# Recognizing a mixed nonpolar and acidic surface on Ubiquitin-related modifier 1

A surface that sets nonpolar side chains beside carboxylates poses two problems at once. A binder must fit the nonpolar part closely enough to displace water, while leaving the charges either solvated or paired. Ubiquitin-related modifier 1 from Sordariales presents such a site, with leucines and valines on its strands next to an acidic loop and helix.

Target sequence: MAPEPETMPISVDFLGGLDTLFSNKTSHTISLPLLNPSDSSPANVGFLISYLVKHHLKHPRTEFFVQDDGHLTPGILVLINEADWELEGEEECELKAGDKVVFVSTMHGG

The starting design is an 89-residue minibinder that meets this site with two helices.

Starting sequence: SEEEEEKERREEAMEHLLKRLKDLIKIYEIFKKLSKEQRNIFRGAVLRRIDYVEKKIKRDFKDDPELYKKFKKELEERKKIFEELIKEE

Here is the predicted structure of the unmutated complex.
Amino acid sequence: MAPEPETMPISVDFLGGLDTLFSNKTSHTISLPLLNPSDSSPANVGFLISYLVKHHLKHPRTEFFVQDDGHLTPGILVLINEADWELEGEEECELKAGDKVVFVSTMHGG
Amino acid sequence: SEEEEEKERREEAMEHLLKRLKDLIKIYEIFKKLSKEQRNIFRGAVLRRIDYVEKKIKRDFKDDPELYKKFKKELEERKKIFEELIKEE
């Protein structure tokens, strides 16, 4: 009676030191639910980020990846299938099966 | 004035776009040795940003010769750096 949520594979890479926050592993295949369970909207990059924080982030200093409001820490670039997410709608960019997402810390010096 | 505020907003937006292009090129340079797949992803990101910026300069600054020349020069400098990185492969 209670169906399991349908998922899709998302390839996620962490570069620029971010891999140390995610089990010292650069490349991950994430089984991402098709729908955000909180509101049943189609999974987007914002949902992926929250999913990664909840299920895959293995570091006590979460501020190295996300701010208190759930947005990425400044200085992290996101590529979606070779496109800078800035041109694709950022957190609102809808994901589909087989998408490749890269998170890169650019190490911007203050 | 509304015109002055809009001009400042467009200038700030272009400065951001060019800075992001510089970051993408730096990332390509640092990580081009990782894997063919990752190298291709960053190369694509750089090329797409260059195209977007070139078109946006022409659209947003056609009536401002000083800023047009400034931003076009900055774009061409970044393009040259990237072209040299590709040749070294």
């Amino acid at each position: 009676m209670a169906p399991e949520p349908e998922t899709m594979p998302i390839s996620v890479d962490f570069l620029g030191g971010l891999d140390t926050l995610f089990s010292n592993k650069t490349s991950h295949t994430i089984s991402l639910p098709l729908l955000n369970p909180s509101d049943s909207s189609p999974a987007n990059v914002g949902f992926l980020i929250s999913y990664l924080v909840k299920h895959h982030l293995k570091h006590p200093r979460t501020e190295f990846f996300v701010q208190d409001d759930g947005h990425l820490t400044p200085g992290i670039l996101v590529l979606i299938n070779e496109a800078d997410w800035e041109l694709e709608g950022e957190e609102e960019c809808e994901l589909k099966a087989g998408d490749k997402v890269v998170f890169v810390s650019t190490m911007h010096g203050g | 004035s509304e015109e002055e505020e809009e001009k400042e907003r467009r200038e700030e937006a272009m400065e951001h776009l060019l800075k992001r292009l510089k970051d993408l090129i730096k990332i390509y340079e640092i990580f081009k040795k990782l894997s063919k797949e990752q190298r291709n992803i960053f190369r694509g990101a750089v090329l797409r940003r260059i195209d977007y910026v070139e078109k946006k300069i022409k659209r947003d600054f056609k009536d401002d010769p000083e800023l047009y020349k400034k931003f076009k020069k900055e774009l061409e400098e970044r393009k040259k750096i990237f072209e040299e990185l590709i040749k070294e492969e």

All structures here are computed, and every change in binding is a prediction rather than a measurement. Each round edits the reference, meaning the best design so far, and is compared with it.

## Helix 2 and the acidic edge

Round 1 makes the binder edit R49M. The arginine lies against target D84 and forms salt bridges with D84 and E86. The variant is predicted to bind much more tightly and becomes the reference. M49 keeps the contact with D84 and reaches target L87, which suggests that nonpolar packing is worth more here than salt bridges that must compete with water.

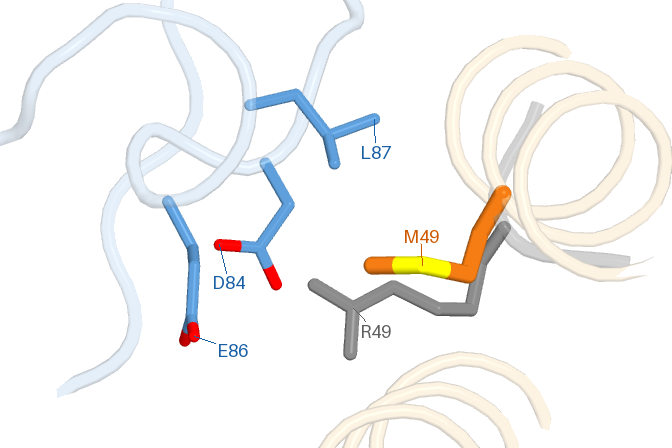
R49M beside target D84, E86 and L87, with the old side chain in gray, the new one in orange and target residues in blue. Each close-up shows one of several predicted models, with close polar atoms joined by dashes; the text counts only contacts that most of the models share.

Round 2 combines F42Y and A45Y. Binder F42 rests on target L15, L79 and V104, while A45 touches L79 and shares a backbone-to-backbone hydrogen bond with target E82. Computed binding drops sharply, and no reliable bound structure emerges. A buried hydroxyl at 42 or crowding at 45 could be responsible.

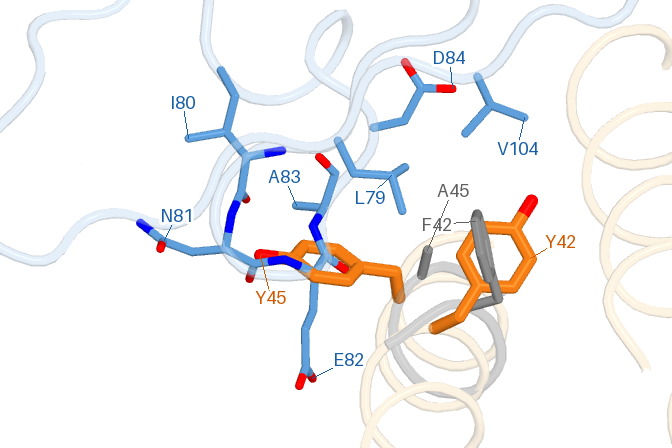
F42Y and A45Y laid onto the reference pose, near target L79, E82 and V104.

## Polar contacts around the acidic loop

Round 3 tries R20N in helix 1, replacing an arginine that makes salt bridges to target D84 and E86. The edit is expected to hurt greatly. The binder can no longer be placed with confidence, plausibly because asparagine has neither the charge nor the reach to engage these carboxylates.

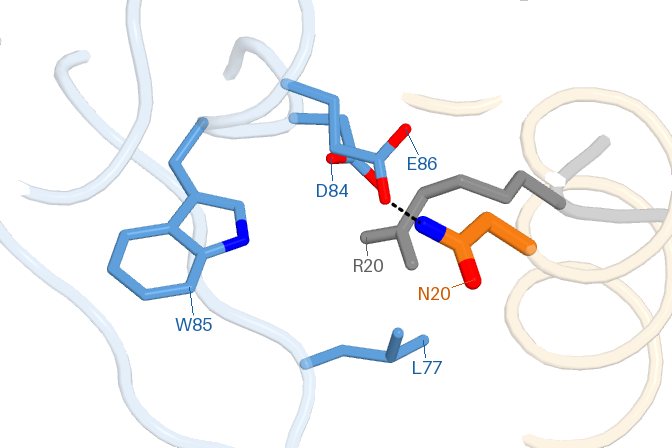
R20N with target L77, D84, W85 and E86.

Round 4 pairs H16Y with R48Y. H16, in helix 1, hydrogen-bonds to target E86. R48, in helix 2, touches target E82 and A83, with a salt bridge to E82 and a hydrogen bond to its backbone. The pair is predicted to bind far more weakly. Its pose is uncertain, and although tyrosine may suit either polar site poorly, neither edit can be singled out.

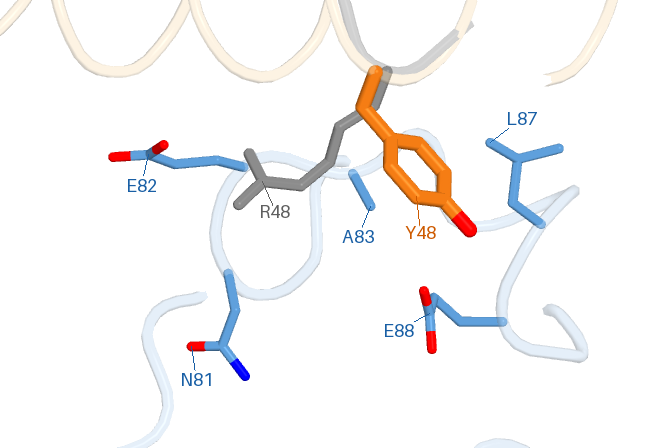
R48Y laid onto the reference pose, near target N81, E82, A83 and L87.

## Where the strands meet the loop

Round 5 introduces F31M in helix 1 and G44S in helix 2. F31 contacts target V104, and G44 only grazes target E82. Computed binding goes up, so both edits are carried forward. M31 settles on target L15, as does binder Q38, and S44 hydrogen-bonds to E82. Flexible nonpolar packing and a hydroxyl partner for the acidic loop may both contribute.

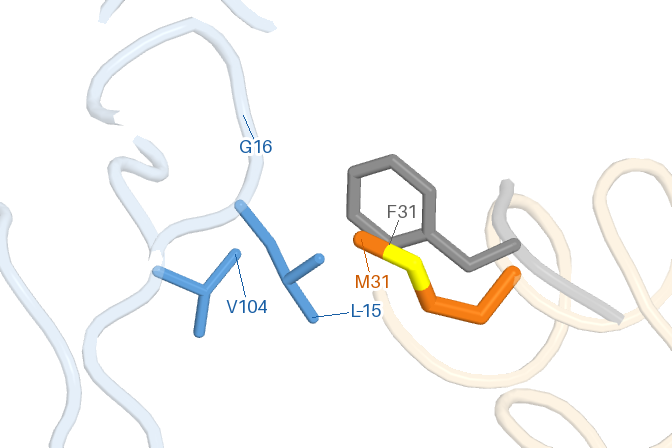
F31M with target L15, G16 and V104.

Round 6 makes A45I, at the alanine that touches target L79 and bonds to the backbone of E82. Predicted binding is much weaker. The binder shifts, bringing I45 to target V102 and making fresh contacts with target G16, D19 and T26. Meanwhile binder M31 leaves L15, F42 leaves L79 and S44 loses its hydrogen bond. Isoleucine probably cannot fit where the backbones approach so closely.

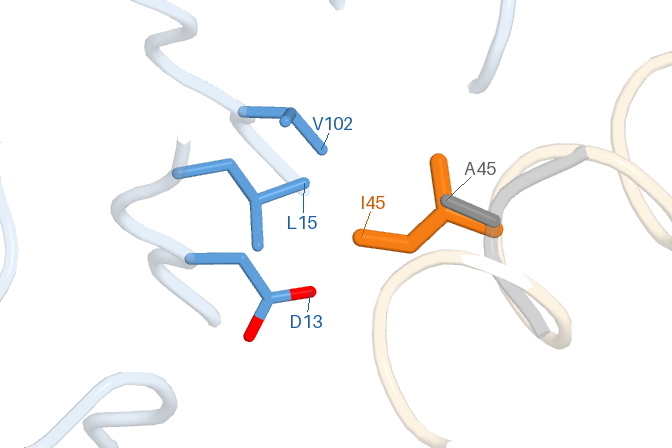
A45I near target D13, L15 and V102, with the old binder laid onto the new pose.

Round 7 combines A45I with Y52H. In the reference, A45 sits by target L79 and E82, and Y52 leans on target L87. Computed binding falls steeply, with no dependable pose. Since A45I alone has a large predicted cost, little can be learned about the histidine.

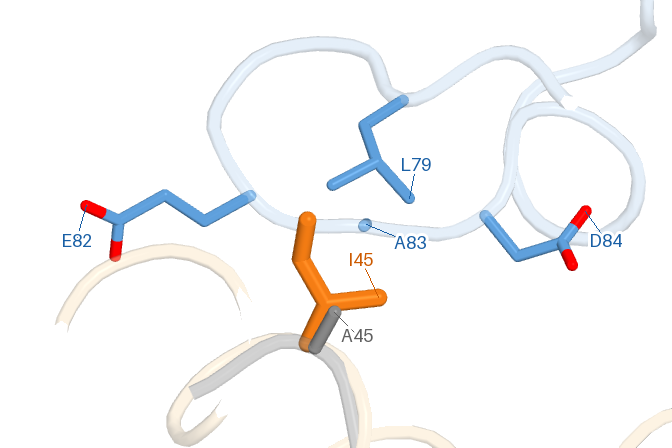
A45I laid onto the reference pose, beside target L79, E82, A83 and D84.

Round 8 brings I41Q and F42D. I41 lies against target E82, and F42 covers target L15, L79 and V104. Together the edits are expected to hurt badly. No clear binding geometry remains. Burying aspartate among nonpolar side chains is a likely cost, though the glutamine may add to it.

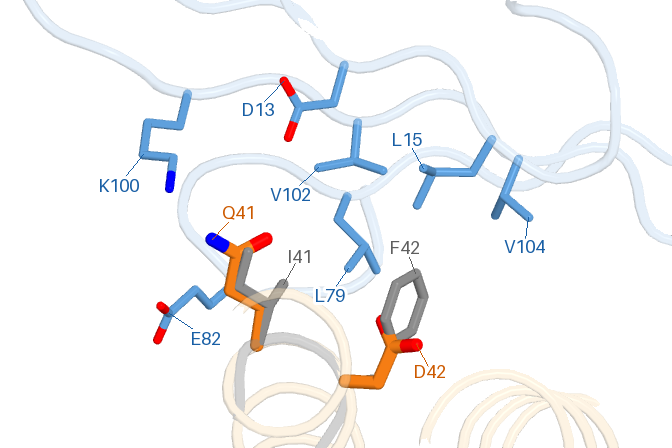
I41Q and F42D laid onto the reference pose, near target L15, L79, E82 and V104.

Round 9 tests A45V, again at the alanine beside target L79 and E82. This variant is predicted to bind much more weakly. V45 touches both residues, but the backbone hydrogen bond is gone, and binder Q38 and R48 lose contact with target L15 and A83, respectively. Even a small branched side chain seems to hold the backbones apart.

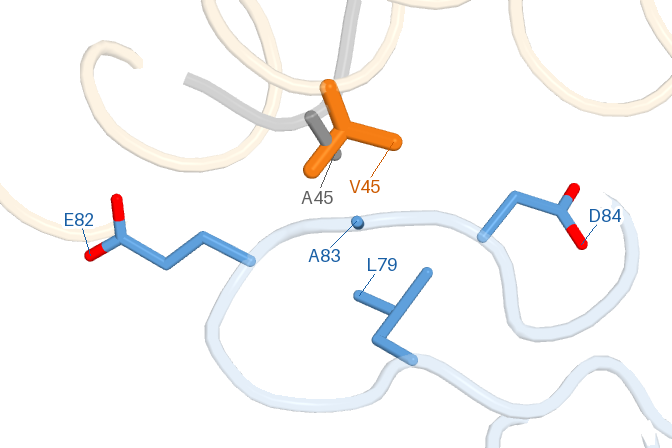
A45V with target L79, E82, A83 and D84.

## The loop and its flanks

Round 10 makes R48L, where the arginine now rests against target E82 and A83. Computed binding goes down. L48 keeps only A83, and although binder L24 gains contact with target D84, A45 loses its backbone hydrogen bond. A branched, uncharged side chain may support this acidic loop less well.

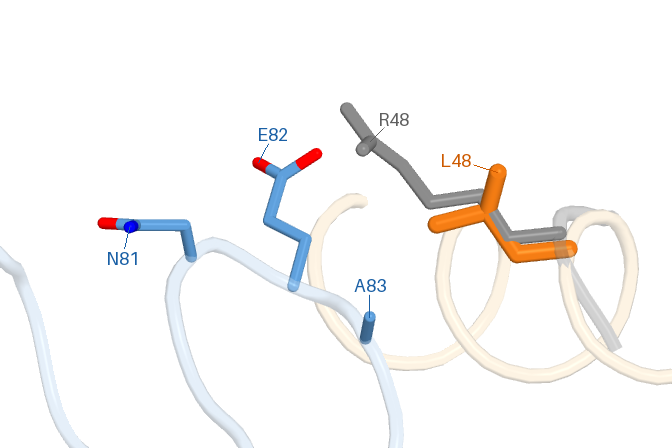
R48L with target N81, E82 and A83.

Round 11 joins R20S to S44R. R20 pairs with target D84 and E86, and S44 hydrogen-bonds to target E82. The prediction is for far weaker binding, without a trustworthy pose. Losing the R20 salt bridges could explain this, as in round 3, but the effect of R44 is unresolved.

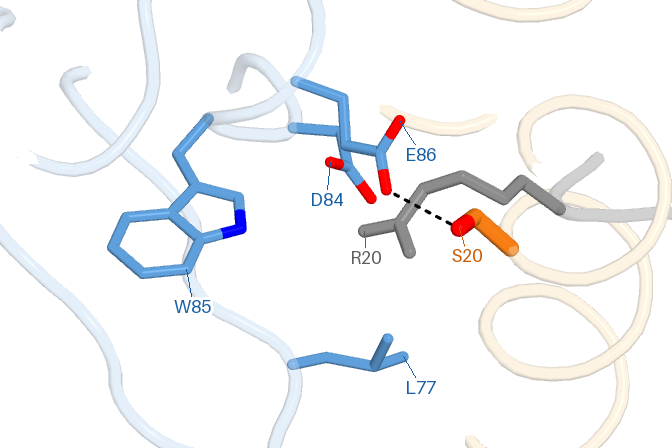
R20S with target L77, D84, W85 and E86.

Round 12 applies E37W, R48S and Y52F along helix 2. E37 brushes target K100, R48 meets target E82 and A83, and Y52 meets target L87. The combination is expected to hurt severely. The modelled complex is too uncertain for contacts to show which edit matters.

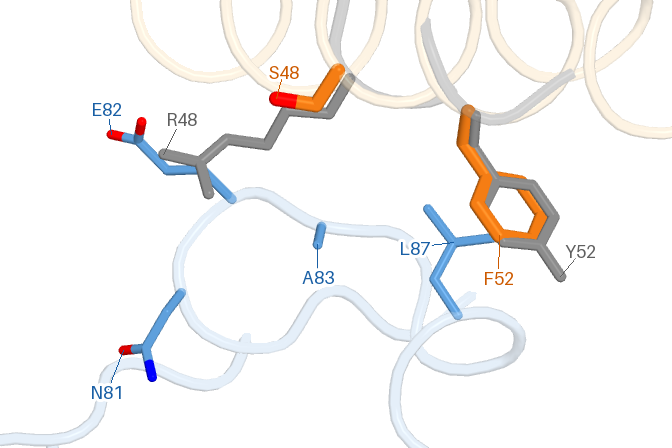
R48S and Y52F laid onto the reference pose, near target N81, E82, A83 and L87.

Round 13 combines R20K, Q38H and A45I. R20 bridges target D84 and E86, Q38 touches target L15, and A45 adjoins target L79 and E82. Computed binding is far lower, and the binder has no well-defined position. A45I could account for that by itself, so lysine at 20 and histidine at 38 cannot be judged here.

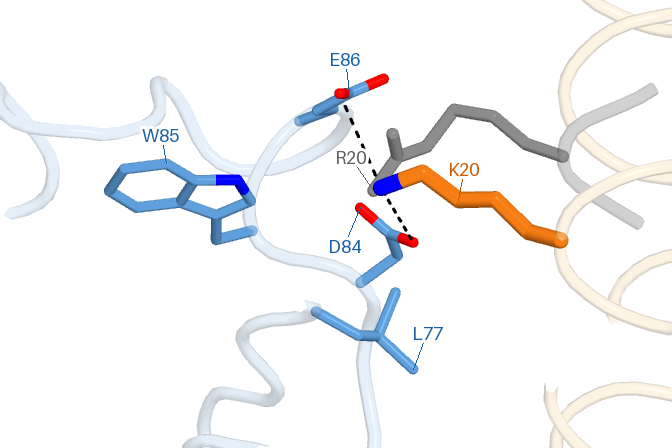
R20K with target L77, D84, W85 and E86.

## The strand face and the loop rim

Round 14 makes F42M, replacing the ring that spans target L15, L79 and V104. The variant is predicted to bind much more weakly. With no reliable structure, the reason is an inference: nonpolar character alone seems insufficient, and the patch may need the broad, rigid face of phenylalanine.

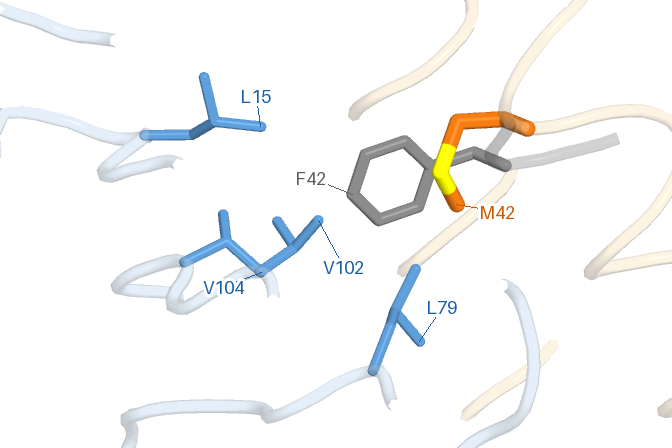
F42M laid onto the reference pose, with target L15, L79, V102 and V104.

Round 15 tries R48K, at the arginine lying on target E82 and A83. The edit is expected to help, and this variant replaces the round 5 design as the reference. K48 stays on A83 and donates a hydrogen bond to the backbone of target N81. Lysine keeps the charge that leucine lacks, and its compact tip may fit the loop better than arginine's.

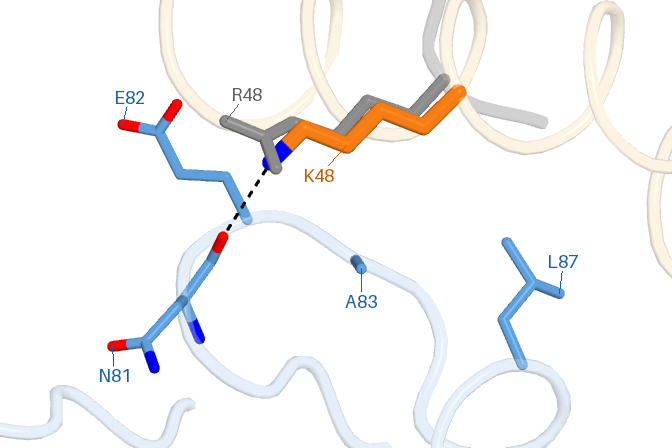
R48K with target N81, E82, A83 and L87.

Round 16 makes M31F, restoring phenylalanine where methionine touches target L15. Predicted binding weakens, so M31 stays. F31 contacts target G16 and V104 instead, while binder I41 gains packing on target E82 and R20 loses packing on target D84. This isolates one edit from round 5 and suggests that methionine helps in its own right, perhaps by reaching L15.

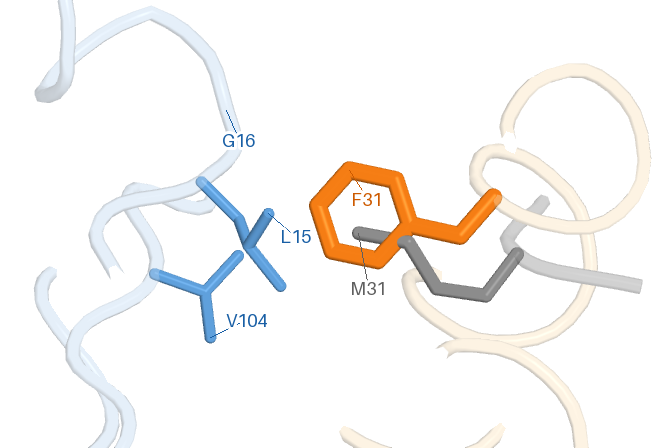
M31F with target L15, G16 and V104.

Round 17 combines D23L, I27V and Q38H. D23 has no consistent partner on the target, I27 rests on target L77 and T106, and Q38 touches target L15. The variant is predicted to bind more tightly, and all three edits are kept. L23 takes over L77 and T106, while V27 only skims target V104 and T106. H38 stays on L15 and adds a hydrogen bond to target D13. Binder H16 and I41 gain packing on target E86 and K100, respectively, although binder E37 now lies near the like charge of D13. The new packing and hydrogen bond may outweigh that repulsion, but no single edit can take the credit.

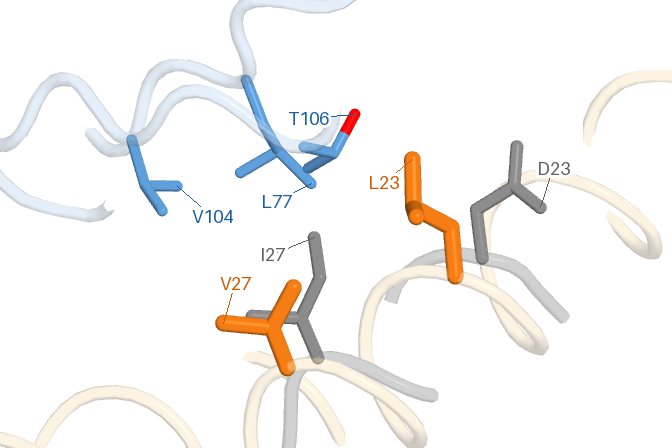
D23L and I27V with target L77, V104 and T106.

## The whole interface

The round 17 design is the best overall and is predicted to bind far more tightly than the start, with a confidently modelled interface. It carries D23L, I27V, F31M, Q38H, G44S, R48K and R49M.

Final sequence: SEEEEEKERREEAMEHLLKRLKLLIKVYEIMKKLSKEHRNIFRSAVLKMIDYVEKKIKRDFKDDPELYKKFKKELEERKKIFEELIKEE

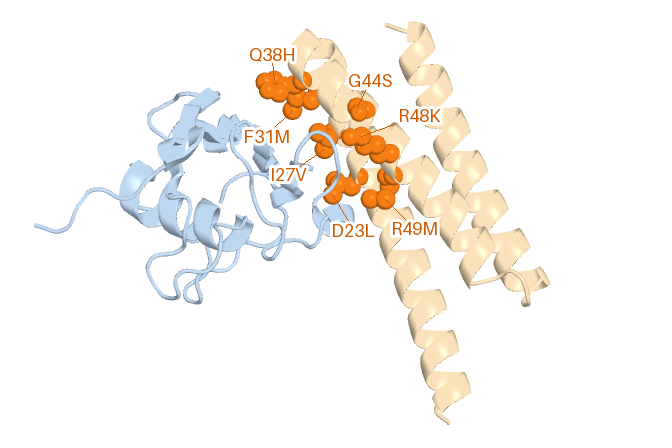
The final complex, with the target in pale blue, the binder in pale orange and side chains that differ from the start as orange spheres.

The predictions favor three binder anchors: arginine at 20 to pair with target D84 and E86, phenylalanine at 42 to cover the strands around target L79 and V104, and a small alanine at 45 to allow the backbone hydrogen bond with target E82.

Around these, they favor flexible methionines at 31 and 49, against target L15 and L87, and lysine at 48 beside the loop backbone. Leucine at 23 and hydrogen-bonding side chains at 38 and 44 also appear useful, though the evidence comes only from combined edits. Binder H16, L24, I41 and Y52 supply further contacts but are never tested alone.

The changes to avoid, by these predictions, are branching at 45, loss of the ring at 42, a short neutral residue at 20 and leucine at 48. Charge is best judged position by position: beside the same acidic residues of the target, computed binding favors arginine at 20 but methionine at 49.